A lysine on a helix of the target, a DUF503 domain-containing protein from Gammaproteobacteria, stood out in the site: in the starting antibody Fv, three aromatic side chains and two aspartates gathered around it. The structures and outcomes described here were all computed, and no binding was measured.

Target: MNVALLKIEFYLSGCRSLKEKRRRLQGIRDKYGRAANVAVCESDHQDTHQRAQWCFVATASSADVVDRTLSDIERSLQLGVDAEMVGAHRQWL

Starting Fv: VH: QVQLQESGPGLVKPSQTLSLTCSFSGFSLSTAFAVVGWIRQPSGKGLEWLAHIWWDDDKYYNPSLKSRLTISKDTSKNQVSLKITSVTAADTAVYFCARNNHDIQALDSWGQGTLVTVSS VL: DIQMTQSTSSLSASVGDRVTITCRASQSVDDALNWYQQKPGKAVKLLIYWAGSLYSGVPSRFSGSGSGTDYTLTISSLQQEDFATYFCQQKYNNRWTFGQGTKLEIK

A model of the two together, with the target as the first chain:
Amino acid sequence: MNVALLKIEFYLSGCRSLKEKRRRLQGIRDKYGRAANVAVCESDHQDTHQRAQWCFVATASSADVVDRTLSDIERSLQLGVDAEMVGAHRQWL
Amino acid sequence: QVQLQESGPGLVKPSQTLSLTCSFSGFSLSTAFAVVGWIRQPSGKGLEWLAHIWWDDDKYYNPSLKSRLTISKDTSKNQVSLKITSVTAADTAVYFCARNNHDIQALDSWGQGTLVTVSS
Amino acid sequence: DIQMTQSTSSLSASVGDRVTITCRASQSVDDALNWYQQKPGKAVKLLIYWAGSLYSGVPSRFSGSGSGTDYTLTISSLQQEDFATYFCQQKYNNRWTFGQGTKLEIK
Repeated sequence: MNVALLKIEFYLSGCRSLKEKRRRLQGIRDKYGRAANVAVCESDHQDTHQRAQWCFVATASSADVVDRTLSDIERSLQLGVDAEMVGAHRQWL
Repeated sequence: QVQLQESGPGLVKPSQTLSLTCSFSGFSLSTAFAVVGWIRQPSGKGLEWLAHIWWDDDKYYNPSLKSRLTISKDTSKNQVSLKITSVTAADTAVYFCARNNHDIQALDSWGQGTLVTVSS
Repeated sequence: DIQMTQSTSSLSASVGDRVTITCRASQSVDDALNWYQQKPGKAVKLLIYWAGSLYSGVPSRFSGSGSGTDYTLTISSLQQEDFATYFCQQKYNNRWTFGQGTKLEIK
């Protein structure tokens, strides 16, 4: 069993309310919040309008599958979320 | 300009499988977070969500109908399809496809709908 | 399961009236609530997204408000073209749950 963590830091330029922040990040909750092999949570900055930290934990029988899963998540978030990715950190668990 | 159009059989007999196709233009299901879904409306009734499919083939179904529904896509053809097995008169409805706009998190483009009647 | 309830199935009103349509969610949807307009023979139109944001091209007489479980759509001065059926929809999760609809009819 292979397990890894991806921690992503977002900057939400021009975000003026927690309501707007929830809307801009809702796609993350919708896409990954019920995924079978990925656990996701907002891990910091819950009360800050222009910052968010999200953690993803992936599991699989192959380390290559875990790595590809986390790389696909990172790429998709960079392209599809209305926020600037200002940090990404990976850790094998 | 985003456009979606449904096509279906018009008339289906009870117990058969209903097959629907949504053809669209102005966006691609290869784009991250792209989503297309199906909604139906029986005559004089409200809107009932059936299923939706994400750009990476992730699929979600209305739990009350899940055992009878299959959603699929052909990204290269800009098409999304829905099958409903074992139809009854309760499946008579107008069927819509719609695109979720990721930036605003709402269904900002709908097809005109296609009527499917289940009758002997 | 999130259920969306529009307690009024039809309303009668006159041109120029202020009209309010309500929608209640069975649990908080944190402003993830959209409003749509449906006219016979026409594509469904998005009016309001995320409780109160006006969609591009929608007349400013339309507005949305509410929070938590209780949401409203308001038409400040009803026009002839506004006679239609109005649906709320939650976007809090991956289930696109709609209210039953409120049909707005001419009085």

Numbering is sequential along each chain. H: and L: mark the binder's heavy and light chains, and unprefixed residues belong to the target. The lysine was K31, and the same helical stretch carried K19, R22 and R23.

## Round 1: H:H102->N

In CDR-H3, H:H102 hydrogen-bonded to the backbone of G80. Replacing it with asparagine was predicted to improve binding, and this variant became the baseline, the design that subsequent edits had to beat. Asparagine kept the bond, and L:D31 gained a salt bridge to K19. The smaller amide may have fitted more easily against the helix end.

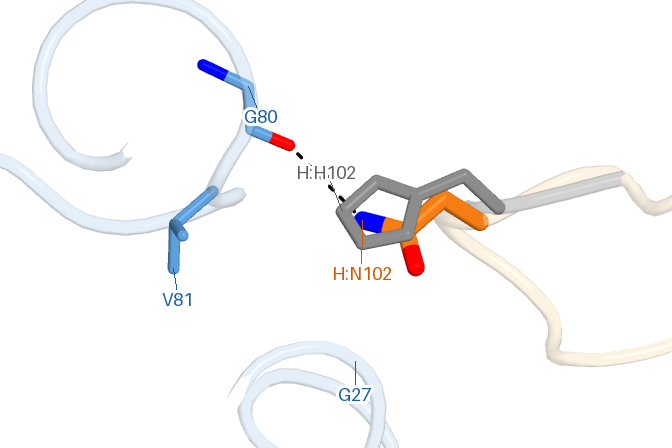
H:H102->N near G27, G80 and V81, with the old side chain gray, the new one orange and target residues blue. These views use one predicted model apiece and draw its polar contacts as dashes; the description keeps to bonds found in a majority of the models.

## Round 2: H:Q105->G

This edit removed a CDR-H3 side chain that lay against R23 and Q26. Computed binding went down sharply, and the baseline stood. The variant could not be placed reliably on the target; glycine probably cost both packing surface and loop rigidity.

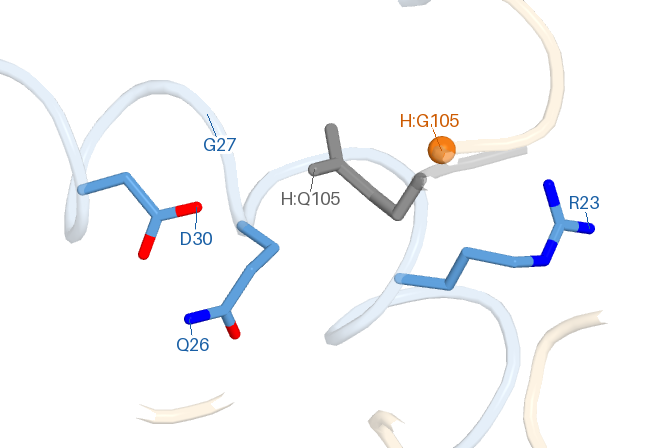
H:Q105->G laid onto the earlier pose, beside R23, Q26, G27 and target D30.

## Round 3: L:Y92->Q

L:Y92, in CDR-L3, hydrogen-bonded to Q26 through its backbone. With glutamine there, the design was far more likely to bind, by the model, and the edit was kept. Glutamine only grazed target D30, while L:W50 gained a hydrogen bond to the K19 backbone and L:D31 lost its bridge to K19. Perhaps removing the bulky ring let the light chain settle better.

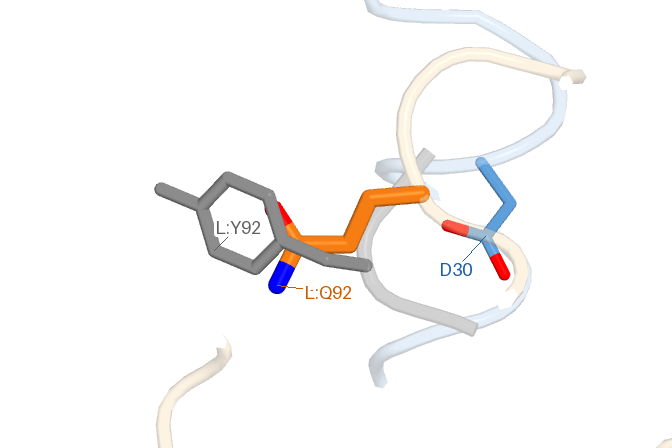
L:Y92->Q near target D30, with the old binder laid onto the new pose.

## Round 4: H:Y60->F

The CDR-H2 tyrosine H:Y60 had no persistent contact with the target. Phenylalanine was predicted to be tolerated, without gain, so tyrosine stayed. The new ring made no lasting contact either, suggesting that the hydroxyl mattered little.

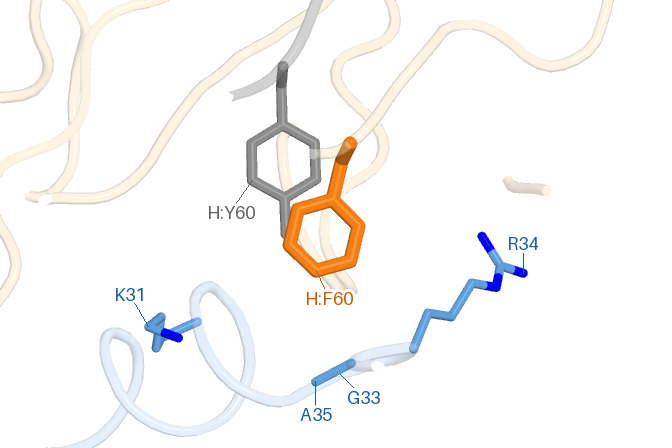
H:Y60->F with K31, G33, R34 and A35.

## Round 5: H:Y60->L

The same unengaged tyrosine was next changed to leucine. Computed binding stayed about level, and the baseline was retained. Leucine brushed R34, which also picked up contacts from H:W54 and the H:K59 backbone, while L:N94 replaced H:W54 in packing against target D30. These exchanges apparently balanced out at a peripheral position.

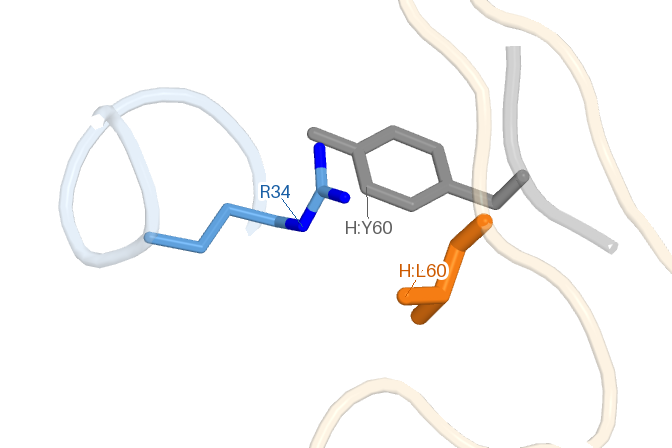
H:Y60->L beside R34.

## Round 6: H:D56->E

H:D56, in CDR-H2, formed one of the salt bridges to K31. Lengthening it to glutamate was predicted to impair binding, and the edit was dropped. The bridge survived, so charge alone seemed insufficient; the extra methylene may have given poorer geometry or more flexibility to restrain.

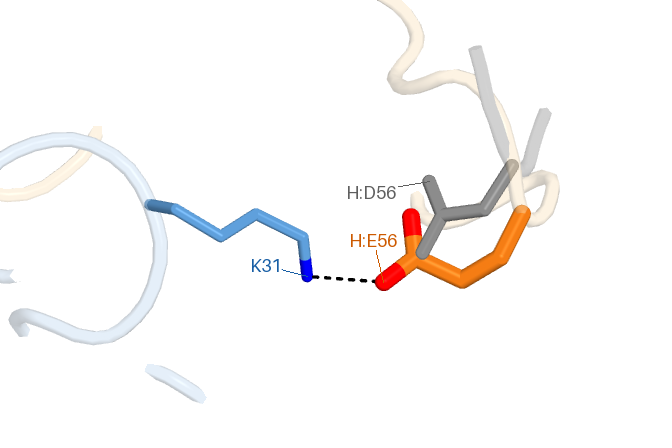
H:D56->E beside K31.

## Round 7: L:D30->S

In the baseline, L:D30 of CDR-L1 made only glancing contact with R22. Serine was predicted to be severely damaging and was not carried forward. No dependable pose emerged. So slight a contact hardly explained the loss, although the negative charge may have attracted this basic stretch from a distance.

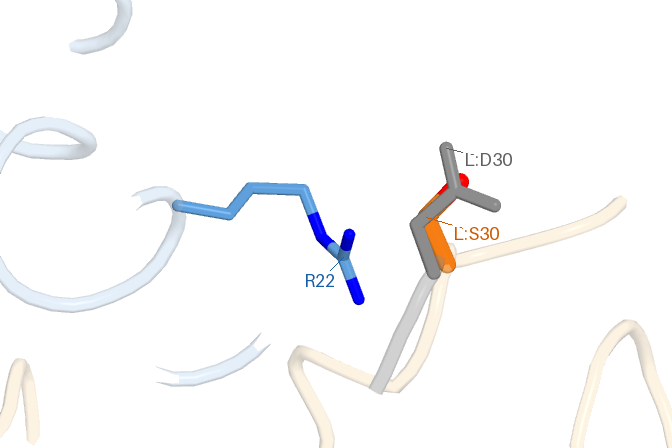
L:D30->S laid onto the earlier pose, near R22.

## Round 8: H:I104->P

H:I104, in CDR-H3, just reached R23. Proline made the design much less likely to bind, by the model, so isoleucine remained. Proline had no stable target contact, and neighbouring H:D103 traded its backbone hydrogen bond to R23 for a salt bridge. The packing of L:Y49 against R23 and the L:W50 bond to K19 also disappeared. Proline's constrained backbone probably reshaped the loop.

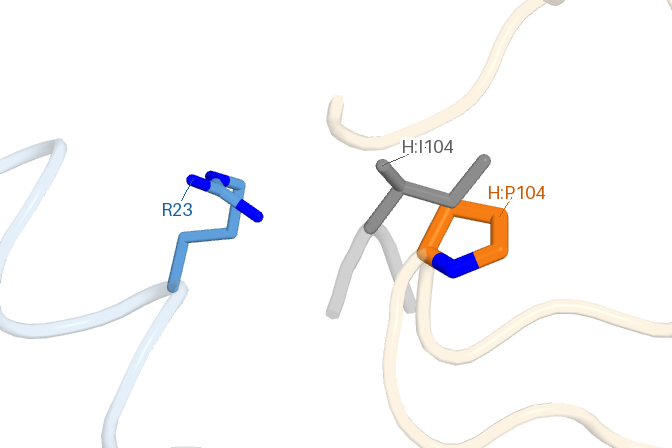
H:I104->P beside R23.

## Round 9: L:D30->W

Here tryptophan replaced the aspartate that skimmed R22. Computed binding fell steeply, leaving the baseline in place. The pose shifted, tryptophan found no consistent partner, and both the L:D31 bridge to R22 and the L:Y49 contact with R23 were lost. H:D103 moved away from the like-charged D82, evidently without compensating. Lost charge could again have been responsible, perhaps compounded by bulk.

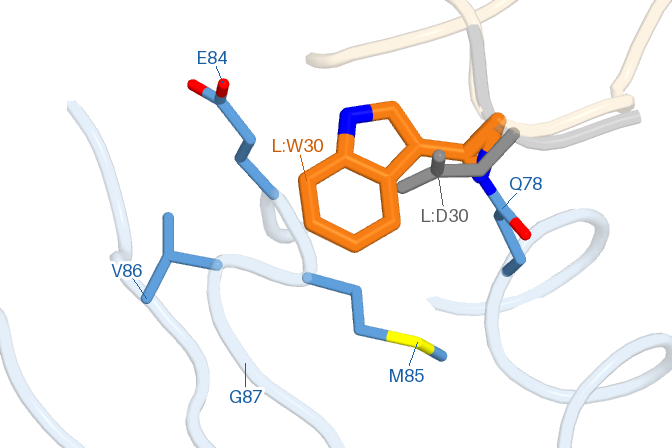
L:D30->W with Q78, E84, M85, V86 and G87, the old binder laid onto the new pose.

## Round 10: H:Q105->Y

The glutamine resting on R23 and Q26 became tyrosine. By the model, this variant was about as likely to bind, and glutamine was retained. Tyrosine lay against Q26 and target D30, hydrogen-bonding to the latter. H:F33 gained contact with I28 and the L:N93 backbone bonded to target D30, but L:K91 lost its salt bridge to that aspartate. Alongside the glycine result, this suggested that the position needed a substantial side chain, with some freedom in shape.

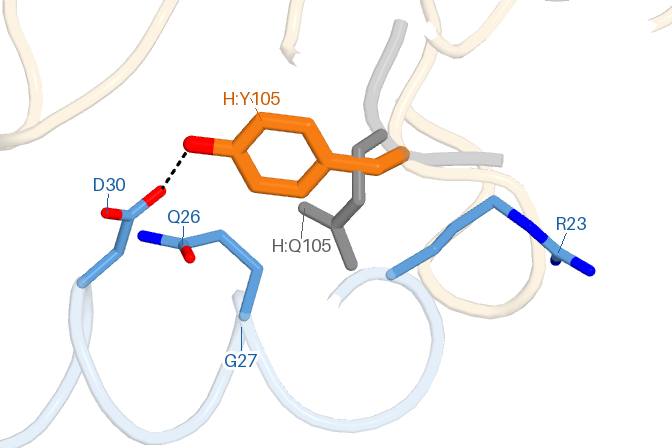
H:Q105->Y among R23, Q26, G27 and target D30.

## Round 11: L:A32->D

L:A32, in CDR-L1, made no regular contact with the target. Aspartate was predicted to be advantageous and joined the baseline. It sat near target D30, normally an unfavourable pairing, while H:Q105 gained a hydrogen bond to the R23 backbone. That bond or the site's overall positive charge may have outweighed the repulsion; the aspartate's own contacts did not explain the gain.

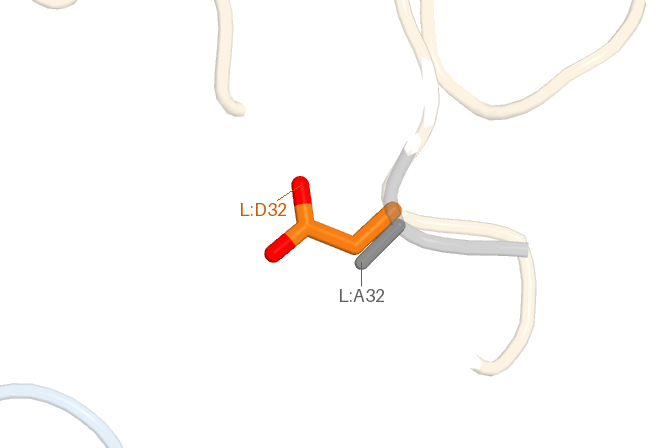
L:A32->D, with no target residue close enough to be drawn.

## Round 12: L:D30->N

Asparagine preserved the shape of the aspartate at the fringe of R22 while removing its charge. It was predicted to impair binding greatly and was discarded. The model found no reliable pose. With three different neutral replacements all faring badly, charge was the likeliest requirement, though a role in loop shape remained possible.

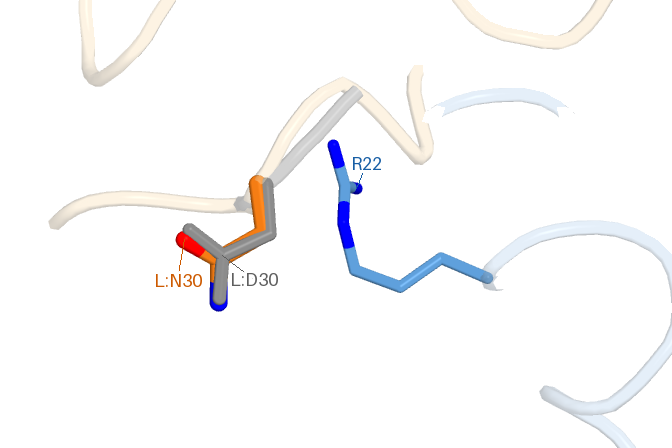
L:D30->N laid onto the earlier pose, near R22.

## Round 13: H:F33->Q

The CDR-H1 ring of H:F33 nestled among G27, K31, Y32, S76, L77, G80 and V81. Glutamine sent computed binding far down, so phenylalanine stayed. The amide scarcely reached L79 and G80, H:A32 lost contact with S76, and H:N102 lost its bond to G80. The target's glycines probably left a hollow between the helices that a flat, nonpolar ring could fill and a flexible polar chain could not.

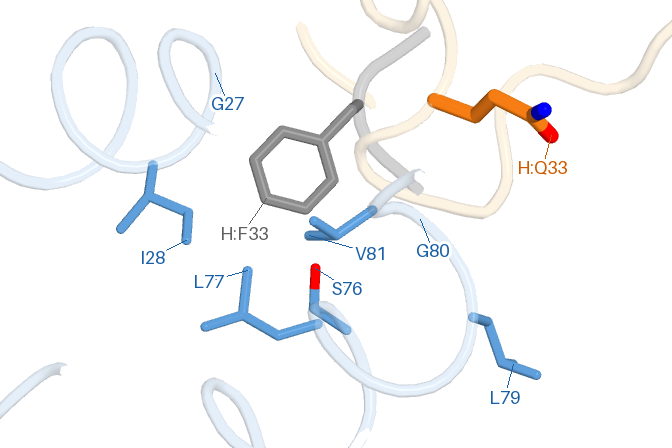
H:F33->Q with G27, I28, S76, L77, L79, G80 and V81.

## Round 14: L:W50->D

L:W50, in CDR-L2, spread across K19, R22, R23 and Q26 and bonded to the K19 backbone. Aspartate was predicted to be highly damaging, and the baseline held. The complex had no trustworthy pose. Even among basic residues, a small acid apparently could not replace a broad ring covering their long aliphatic stems.

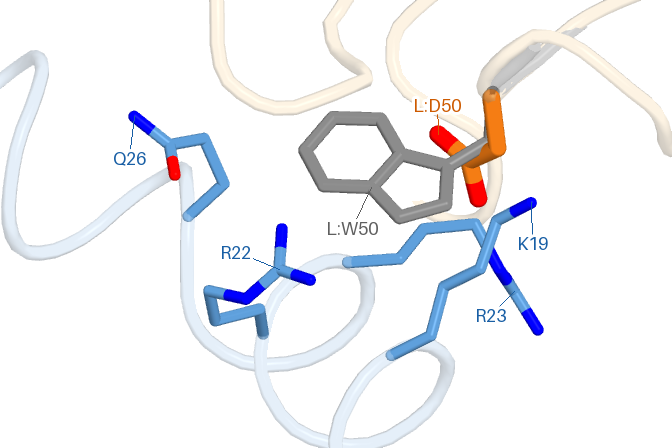
L:W50->D laid onto the earlier pose, with K19, R22, R23 and Q26.

## Round 15: H:D56->N

This edit neutralised an aspartate that bridged to K31. The model rated the variant far less likely to bind, and it was set aside. No convincing pose was found. Together with the milder loss for glutamate, this suggested that charge mattered most here and length second.

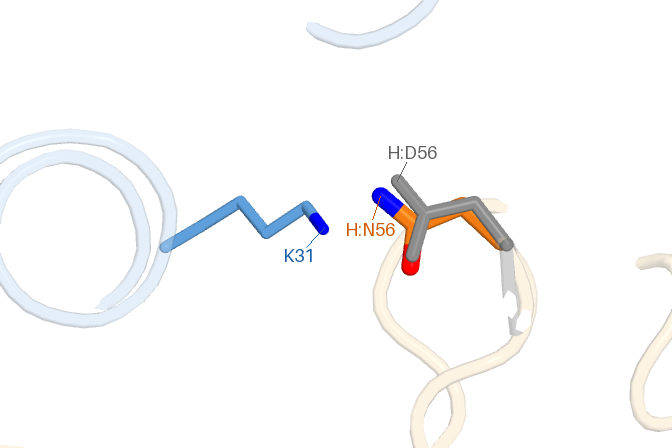
H:D56->N laid onto the earlier pose, beside K31.

## The resulting design

The best design carried H:H102->N + L:Y92->Q + L:A32->D. Its computed binding was far above that of the start, and its interface was predicted with confidence.

Final Fv: VH: QVQLQESGPGLVKPSQTLSLTCSFSGFSLSTAFAVVGWIRQPSGKGLEWLAHIWWDDDKYYNPSLKSRLTISKDTSKNQVSLKITSVTAADTAVYFCARNNNDIQALDSWGQGTLVTVSS VL: DIQMTQSTSSLSASVGDRVTITCRASQSVDDDLNWYQQKPGKAVKLLIYWAGSLYSGVPSRFSGSGSGTDYTLTISSLQQEDFATYFCQQKQNNRWTFGQGTKLEIK

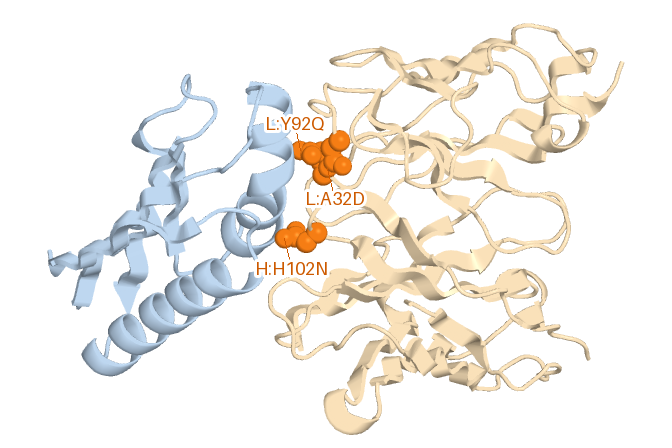
The whole final complex, with the target pale blue, the binder pale orange and the side chains changed from the start as orange spheres.

The predictions favoured two aromatic anchors with acids around the site's basic residues. H:F33 sat between the helices at G27 and G80, and L:W50 covered the stretch from K19 to Q26. Aspartate was preferred at H:D56, facing K31, and at L:D30, despite its faint contact with R22. H:D58, L:D31 and L:K91 also formed salt bridges, but were never varied.

Around that core, the model favoured asparagine at H:102, glutamine at L:92, aspartate at L:32, and a side chain large enough to pack at H:105, while H:60 accepted both replacements tried. It disfavoured small polar substitutes for the anchors, glycine at H:105, proline at H:104, a longer acid at H:56, and loss of the negative charge at H:56 or L:30.